# Tuning an antibody Fv against YbdF

Target, the uncharacterized protein YbdF of Escherichia coli O157:H7: MDKQSLHETAKRLALELPFVELCWPFGPEFDVFKIGGKIFMLSSELRGVPFINLKSDPQKSLLNQQIYPSIKPGYHMNKKHWISVYPGEEISEALLRDLINDSWNLVVDGLAKRDQKRVRPG

Starting Fv, with heavy chain (HC) and light chain (LC) each numbered sequentially: VH: QVQLQESGPGLVKPSQTLSLTCSFSGFSLNNLGILVGWIRQPSGKGLEWLAHIFSDGSANYNPSLKSRLTISKDTSKNQVSLKITSVTAADTAVYFCARKDFESAIITSWGQGTLVTVSS VL: DIQMTQSTSSLSASVGDRVTITCRASQSIGKNLNWYQQKPGKAVKLLIYWADNLKSGVPSRFSGSGSGTDYTLTISSLQQEDFATYFCQQYNNSPRTFGQGTKLEIK

This is the structural model for those sequences.
Amino acid sequence: MDKQSLHETAKRLALELPFVELCWPFGPEFDVFKIGGKIFMLSSELRGVPFINLKSDPQKSLLNQQIYPSIKPGYHMNKKHWISVYPGEEISEALLRDLINDSWNLVVDGLAKRDQKRVRPG
Amino acid sequence: QVQLQESGPGLVKPSQTLSLTCSFSGFSLNNLGILVGWIRQPSGKGLEWLAHIFSDGSANYNPSLKSRLTISKDTSKNQVSLKITSVTAADTAVYFCARKDFESAIITSWGQGTLVTVSS
Amino acid sequence: DIQMTQSTSSLSASVGDRVTITCRASQSIGKNLNWYQQKPGKAVKLLIYWADNLKSGVPSRFSGSGSGTDYTLTISSLQQEDFATYFCQQYNNSPRTFGQGTKLEIK
């Protein structure tokens, strides 16, 4: 995943998920993606390098950081539960989709049961 | 229990710098995902958001006031400070500090406010 | 900046009344709206977040509704302790902005 496509690809993948809302509570340079009123993805830049923040299971977070050089502890976020994904050849669209879907599901799992039923098909 | 308390000078002369301190308890800025910020309310007018600071020390400011505002923190003292330079009568207001959760972007707790009057 | 308008600055009502307070945004804010209660000398209290979610510990007589640009706070049966100023606040875009407030007074 190169520098020019990370944000565009992540945005497309996030918006394919049900009931995703895009907003800018931290300014126009931060795309903030919510489900049920809570953030599951944020995109921005650090010193001109694009990144995306995603919620992650703490065990999976540690494993992915060991396997993938472009996956690091979450910038601005709780580093135990959040990761930052940077551009890198090892970051495939398939991996990015899995990470985005996992984040969406983790945030939905934390919503009230009524709200979970609203956003999950079935 | 989350509590926030503002302190300030009460009276400030025009052209001076207004300094405010928020002291809080029941949470720490070492806890990532928490922001502390400032909101003001001029007499008989609406509320205006001024700034907030992240646990890592980065900050966002209201663009209309950015050139005059500085927000800073002292994590060991559980304090956040705001400075407003070159004050005028338009800066007379009740000043509130507030806690915001980053993951929701919702202001969840407010202080009681402190009145600051800018007068000759 | 997104302008938030509460067209009614003051509202008179009696205990037991159903009260409706409205808030309009200058553009769509996607349910990123909170309602707050302000009483003199007391900390501002969050009532409703994300347009229609009741904050834990807030009485069920309070409810919120709306989407897009038009939002409503409803108090289904007004109580003595509900006489206060109520304001909305958007957090869809920075800077976050507030309505001017609606003061609810005893009739």

All structures and effects on binding are a model's predictions, not measurements.

## Mutant 1

HC L32I, E103G and A105I with LC S94W deserve a look, because together they impair predicted binding. HC Ile105 and LC Trp94 reach more of the target, but HC Gly103 loses glutamate's hydrogen bond and packing with target Trp82, which may outweigh those gains. The starting design remains the parent.

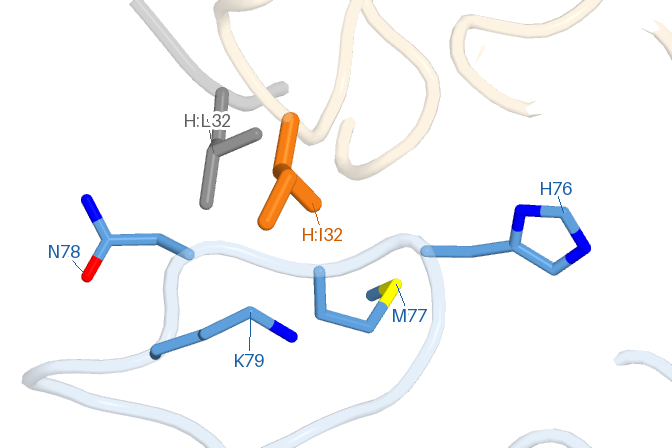
HC L32I near target His76, Met77, Asn78 and Lys79, with the old side chain gray, the new orange and the target blue. These views use one predicted model apiece and draw its polar contacts as dashes; the text follows the consensus of the predictions, so the two can differ.

## Mutant 2

Compared with the parent, the binder carrying HC G33D and T108D with LC G30N and N92Y shows little change in predicted affinity. LC Tyr92 adds packing against target Cys23 and Trp24, and LC Asn30 hydrogen-bonds to target Glu21. HC Glu103 loses its hydrogen bond to target Trp82, possibly offsetting both.

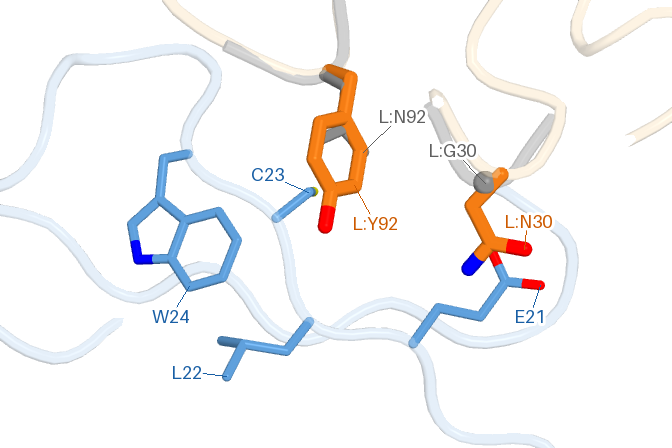
LC N92Y and G30N near target Glu21, Cys23 and Trp24.

## Mutant 3

As for HC F102S with LC G30R and N93V, this mutant is predicted to bind far more loosely. HC Phe102 rests against target Phe26, Leu42 and Met77, whereas serine hydrogen-bonds to the target His76 backbone. A polar group may suit this hydrophobic patch poorly.

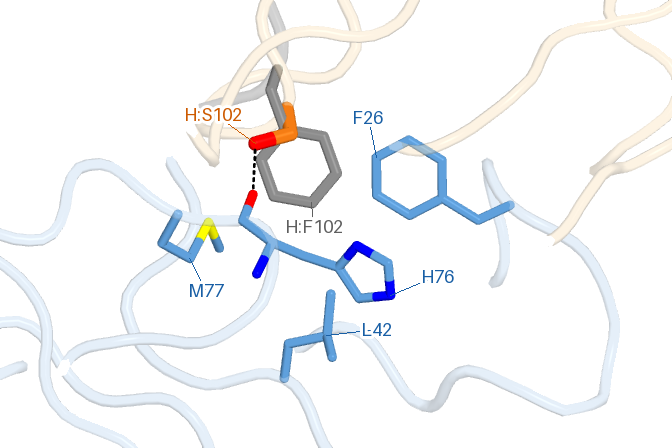
HC F102S near target Phe26, Leu42, His76 and Met77.

## Mutant 4

Think of HC F102A and S104T with LC N92Y and N93S as a predicted upgrade. LC Tyr92 keeps the backbone hydrogen bond to target Trp24 and adds packing there and on Cys23. HC Ala102 gives up phenylalanine's packing, but HC Leu35 and Phe54 now meet target Phe26, perhaps compensating. All four substitutions enter the new parent.

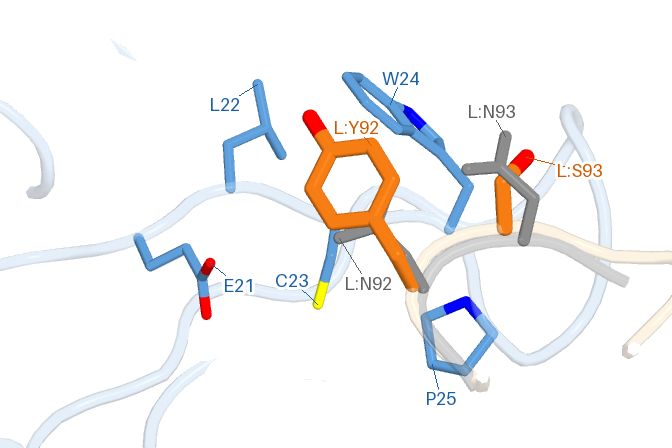
LC N92Y and N93S near target Cys23, Trp24 and Pro25.

## Mutant 5

For HC V36I and A102L with LC N32H and Y92H, the prediction is much weaker binding. LC Asn32 hydrogen-bonds to target Glu21 and Lys34, while histidine offers only packing, probably a poor trade beside charged residues. HC Leu102 reaches target Phe26, but HC Leu35 and His52 lose their packing there.

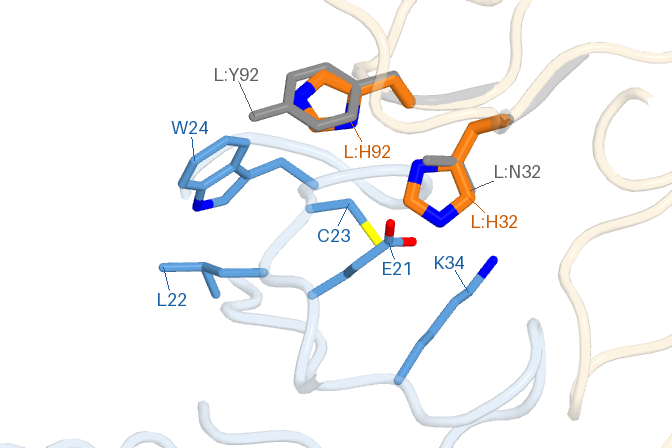
LC Y92H and N32H near target Glu21, Cys23, Trp24 and Lys34.

## Mutant 6

The modelled effect of HC G33T and A105P with LC Y92S on binding is strongly detrimental. Proline might distort the loop where HC Ala105 meets target Pro25 and Phe26, and serine lacks the ring of LC Tyr92. The mutant cannot be placed reliably, so both explanations are guesses.

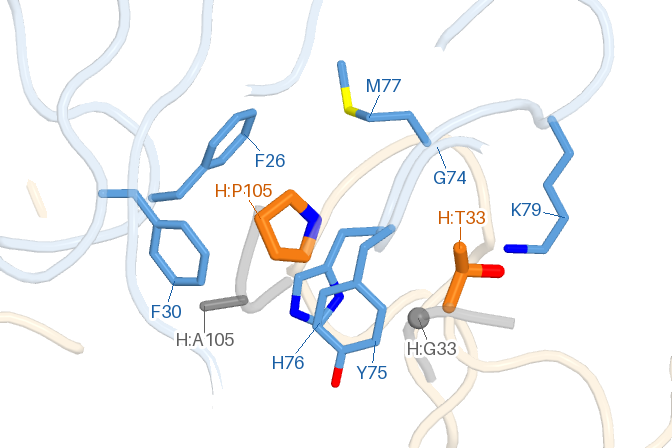
HC A105P and G33T near target Phe26, His76 and Met77, with the parent overlaid on the new pose.

## Mutant 7

HC N60R and E103W with LC Y92F merit attention, because they sharply impair predicted binding. Tryptophan may be too bulky where HC Glu103 hydrogen-bonds to target Ile39 and Trp82, but the modelled complex is too uncertain to show new contacts.

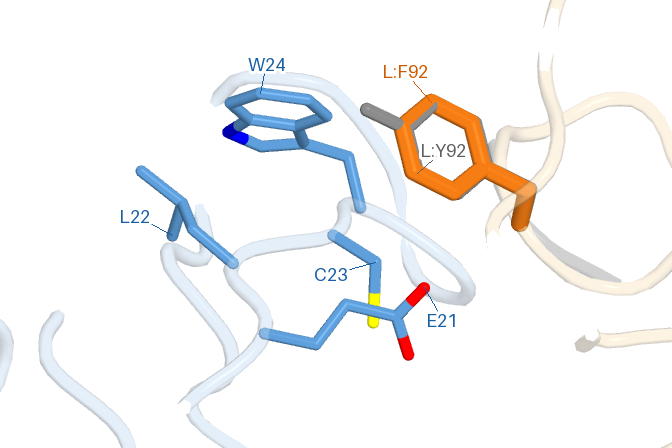
LC Y92F near target Cys23 and Trp24.

## Mutant 8

Against the parent, the binder carrying HC A102L and T108D with LC Y92F and S93N shows about the same computed affinity. LC Phe92 preserves tyrosine's contacts with target Cys23 and Trp24, suggesting that the hydroxyl is dispensable. HC Leu102 takes over packing on target Phe26 from HC Leu35, His52 and Phe54, apparently an even exchange.

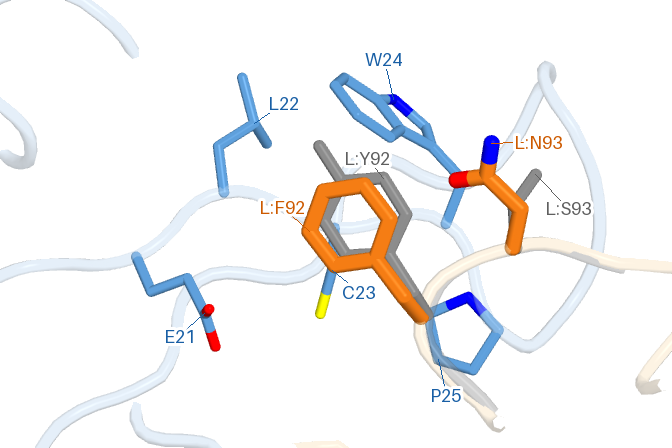
LC Y92F and S93N near target Cys23, Trp24 and Pro25.

## Mutant 9

With HC F54M, D56W, K100W and E103L, the Fv is expected to bind much more loosely. HC Leu103 touches target Met77 but abandons the hydrogen bonds to Ile39 and Trp82. HC Trp56 likewise offers only packing where aspartate hydrogen-bonds to target Tyr75 and His76. Hydrophobic bulk seems a poor replacement for these polar links.

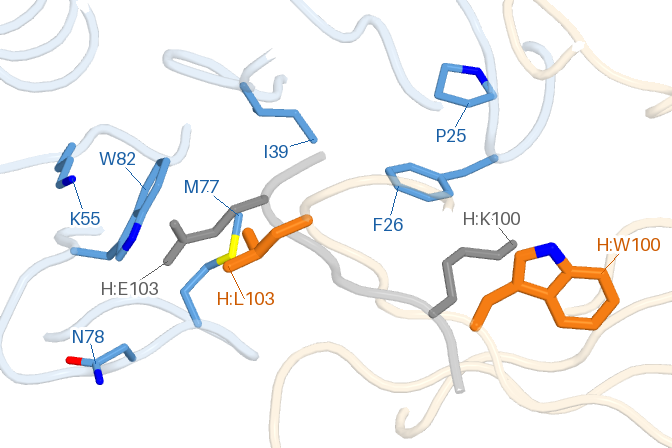
HC E103L and K100W near target Phe26, Ile39, Met77 and Trp82.

## Mutant 10

Regard HC G33D, A102F and T104S with LC S93N as roughly neutral for predicted binding. HC Phe102 regains target Phe26, Leu42 and Met77, and HC Asp33 hydrogen-bonds to target Asn78. HC Leu35 and His52, however, lose target Phe26, suggesting alternative ways to cover the same ring.

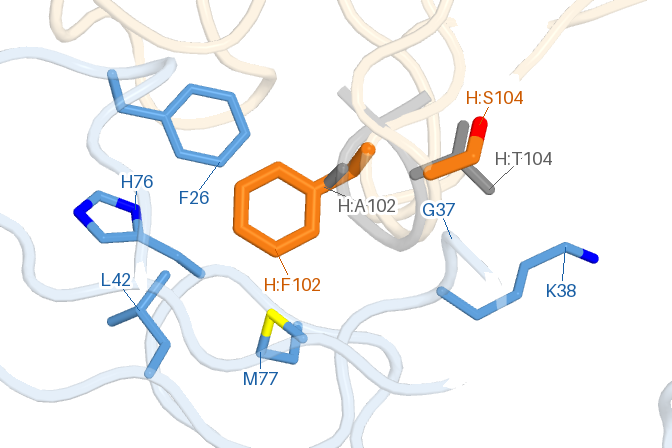
HC A102F and T104S near target Phe26, Lys38, Leu42 and Met77.

## Mutant 11

For HC T104S with LC G30N and S93N, the computed verdict is weaker binding. HC Ser104 loses threonine's glancing contact with target Gly37 and Lys38, while LC Asn30 gains packing on target Glu21. These small shifts do not clearly explain the decline.

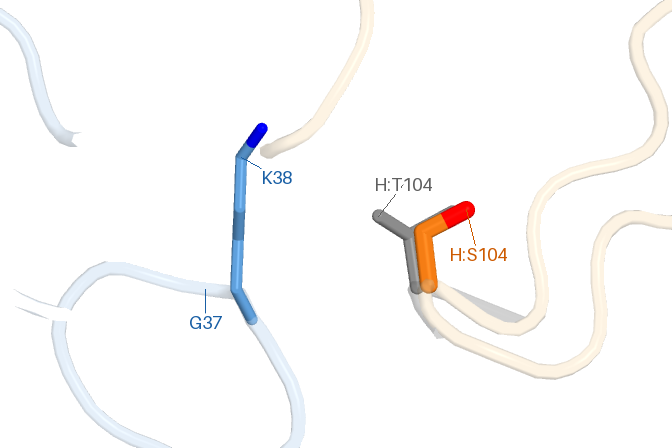
HC T104S near target Gly37 and Lys38.

## Mutant 12

The predicted effect of HC L32G and F54W with LC G30N on binding is strongly favorable. HC Trp54 meets target Phe26, Phe30 and His76 as phenylalanine does, perhaps filling the space better. HC Gly32 replaces a leucine with no lasting target contact and may let the loop settle.

New hydrogen bonds also run from HC Asp56, Ser58 and Asn60 to the target's His76 backbone, Tyr75 and Glu29, respectively. No substitution can be credited alone, and all three enter the new parent.

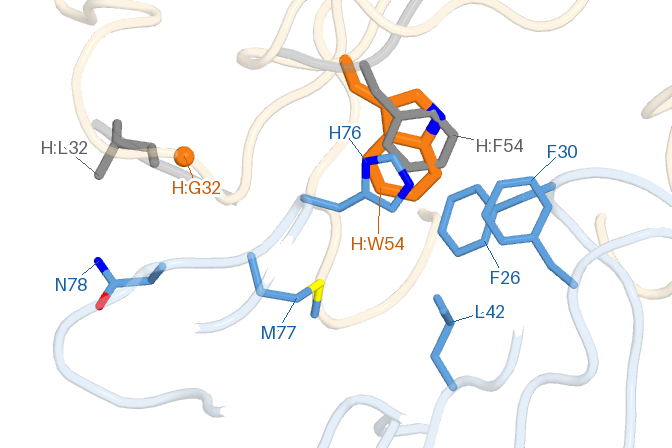
HC F54W and L32G near target Phe26, Phe30, His76 and Met77.

## Mutant 13

LC N32D, K55Q and R96Y are worth a look, because they slightly improve predicted binding. LC Asp32 turns a hydrogen bond with target Lys34 into a salt bridge, though repulsion from nearby target Glu21 may limit the benefit. LC Tyr96 lies against target Pro25, which arginine only grazes, and LC Gln55 makes no stable contact. This mutant becomes the parent.

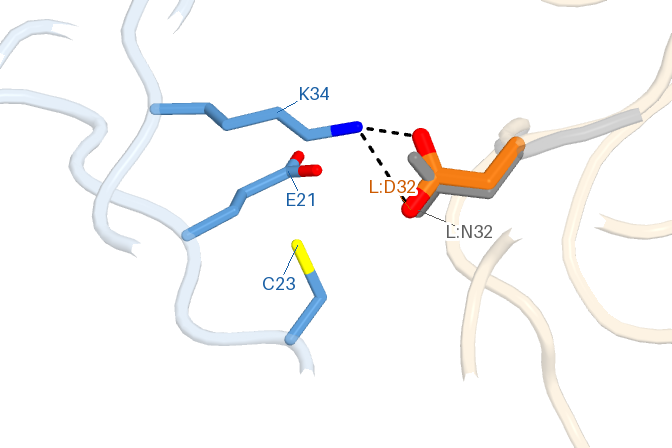
LC N32D near target Glu21, Cys23 and Lys34.

## Mutant 14

Relative to the parent, the binder carrying HC E103D with LC D32E and Y91V shows a large loss of predicted affinity. LC Glu32 keeps the salt bridge to target Lys34. HC Asp103, however, loses glutamate's salt bridge to target Lys55 and hydrogen bonds to Ile39 and Trp82. Its charge is unchanged, so reach probably matters.

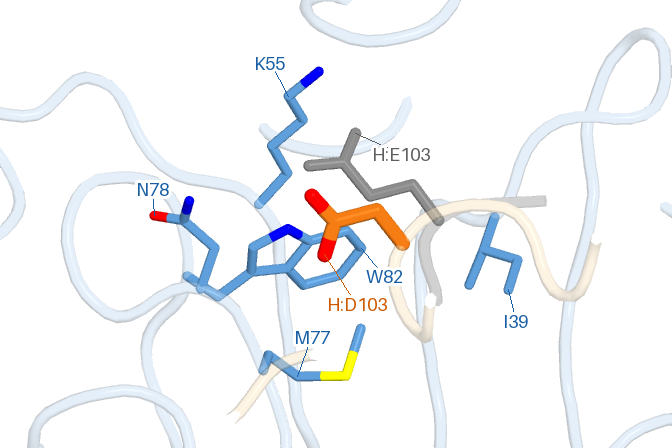
HC E103D near target Ile39, Lys55 and Trp82.

## Mutant 15

As for HC W54T, E103G and T104N with LC S93D, modelled binding is far looser. The side chains that engage target Phe26, Phe30 and His76 from HC 54, and target Lys55 and Trp82 from HC 103, are gone. That is a plausible cause, though no dependable pose supports it.

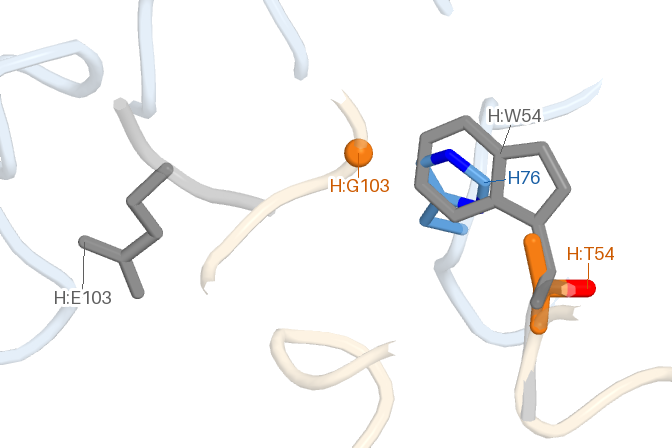
HC E103G and W54T with target His76, the parent overlaid on the new pose.

## Mutant 16

Think of HC G32L, W54N and T104N as a steep predicted downgrade. Asparagine probably cannot replace HC Trp54 against the target's aromatic rings. The binder's placement is uncertain, however, and the other substitutions may contribute.

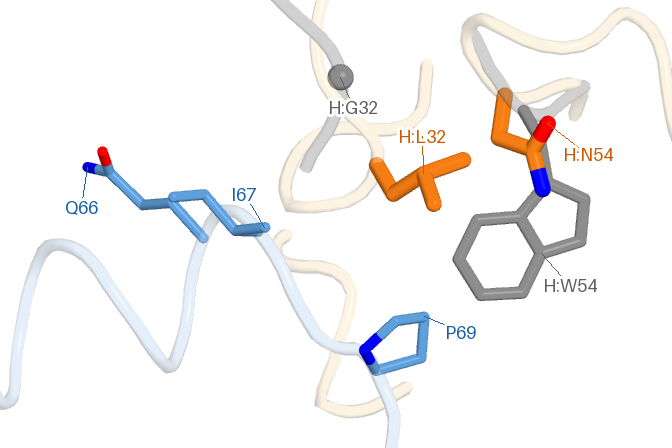
HC W54N and G32L with target Gln66, Ile67 and Pro69, the parent overlaid on the new pose.

## Mutant 17

For HC G33D with LC D32N and Y92H, the prediction is essentially unchanged binding, so the parent stays. LC Asn32 trades the salt bridge and the nearby like charge for hydrogen bonds to target Glu21 and Lys34. HC Asp33 hydrogen-bonds to target Asn78 instead of His76. LC His92 keeps tyrosine's contacts, suggesting that this histidine alone does not explain mutant 5.

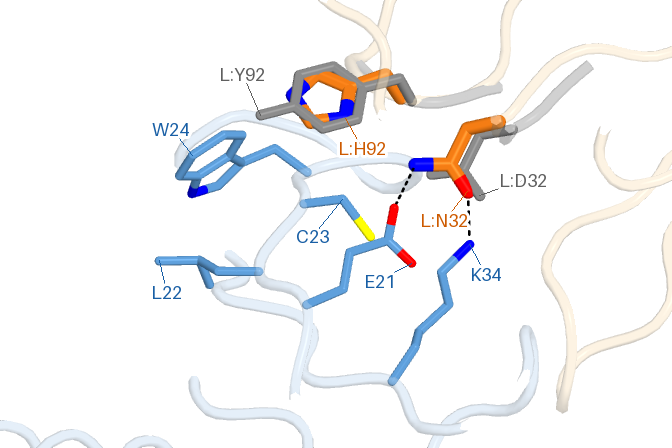
LC Y92H and D32N near target Glu21, Cys23, Trp24 and Lys34.

## What YbdF wants from a binder

The best design is mutant 13, predicted to bind far better than the start. It carries HC L32G, F54W, F102A and S104T with LC G30N, N32D, K55Q, N92Y, N93S and R96Y.

Its sequence: VH: QVQLQESGPGLVKPSQTLSLTCSFSGFSLNNGGILVGWIRQPSGKGLEWLAHIWSDGSANYNPSLKSRLTISKDTSKNQVSLKITSVTAADTAVYFCARKDAETAIITSWGQGTLVTVSS VL: DIQMTQSTSSLSASVGDRVTITCRASQSINKDLNWYQQKPGKAVKLLIYWADNLQSGVPSRFSGSGSGTDYTLTISSLQQEDFATYFCQQYYSSPYTFGQGTKLEIK

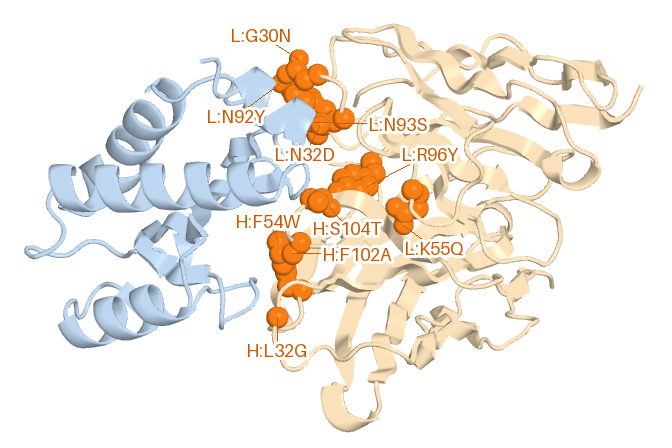
The final complex, with the target pale blue, the binder pale orange and side chains that differ from the start as orange spheres.

Since substitutions always come in groups, preferences at single positions are inferences. The predictions most consistently favor glutamate at HC 103, reaching target Lys55 and Trp82 while its backbone pairs with Ile39. Every mutant replacing it fares worse. They also favor a large aromatic at HC 54 against target Phe26, Phe30 and His76, accompanied by HC Gly32, with HC Asp56 and Ser58 supplying hydrogen bonds to target His76 and Tyr75.

At LC 92, the predictions favor a ring against target Cys23 and Trp24, with tyrosine, phenylalanine and histidine all tolerated. LC 32 suits aspartate or asparagine facing target Lys34, and HC 102 accepts alanine, leucine or phenylalanine. The modelled losses argue against small polar residues at HC 54 or 102, proline at HC 105, histidine at LC 32, and trading the hydrogen bonds of HC 56 and 103 for bulk.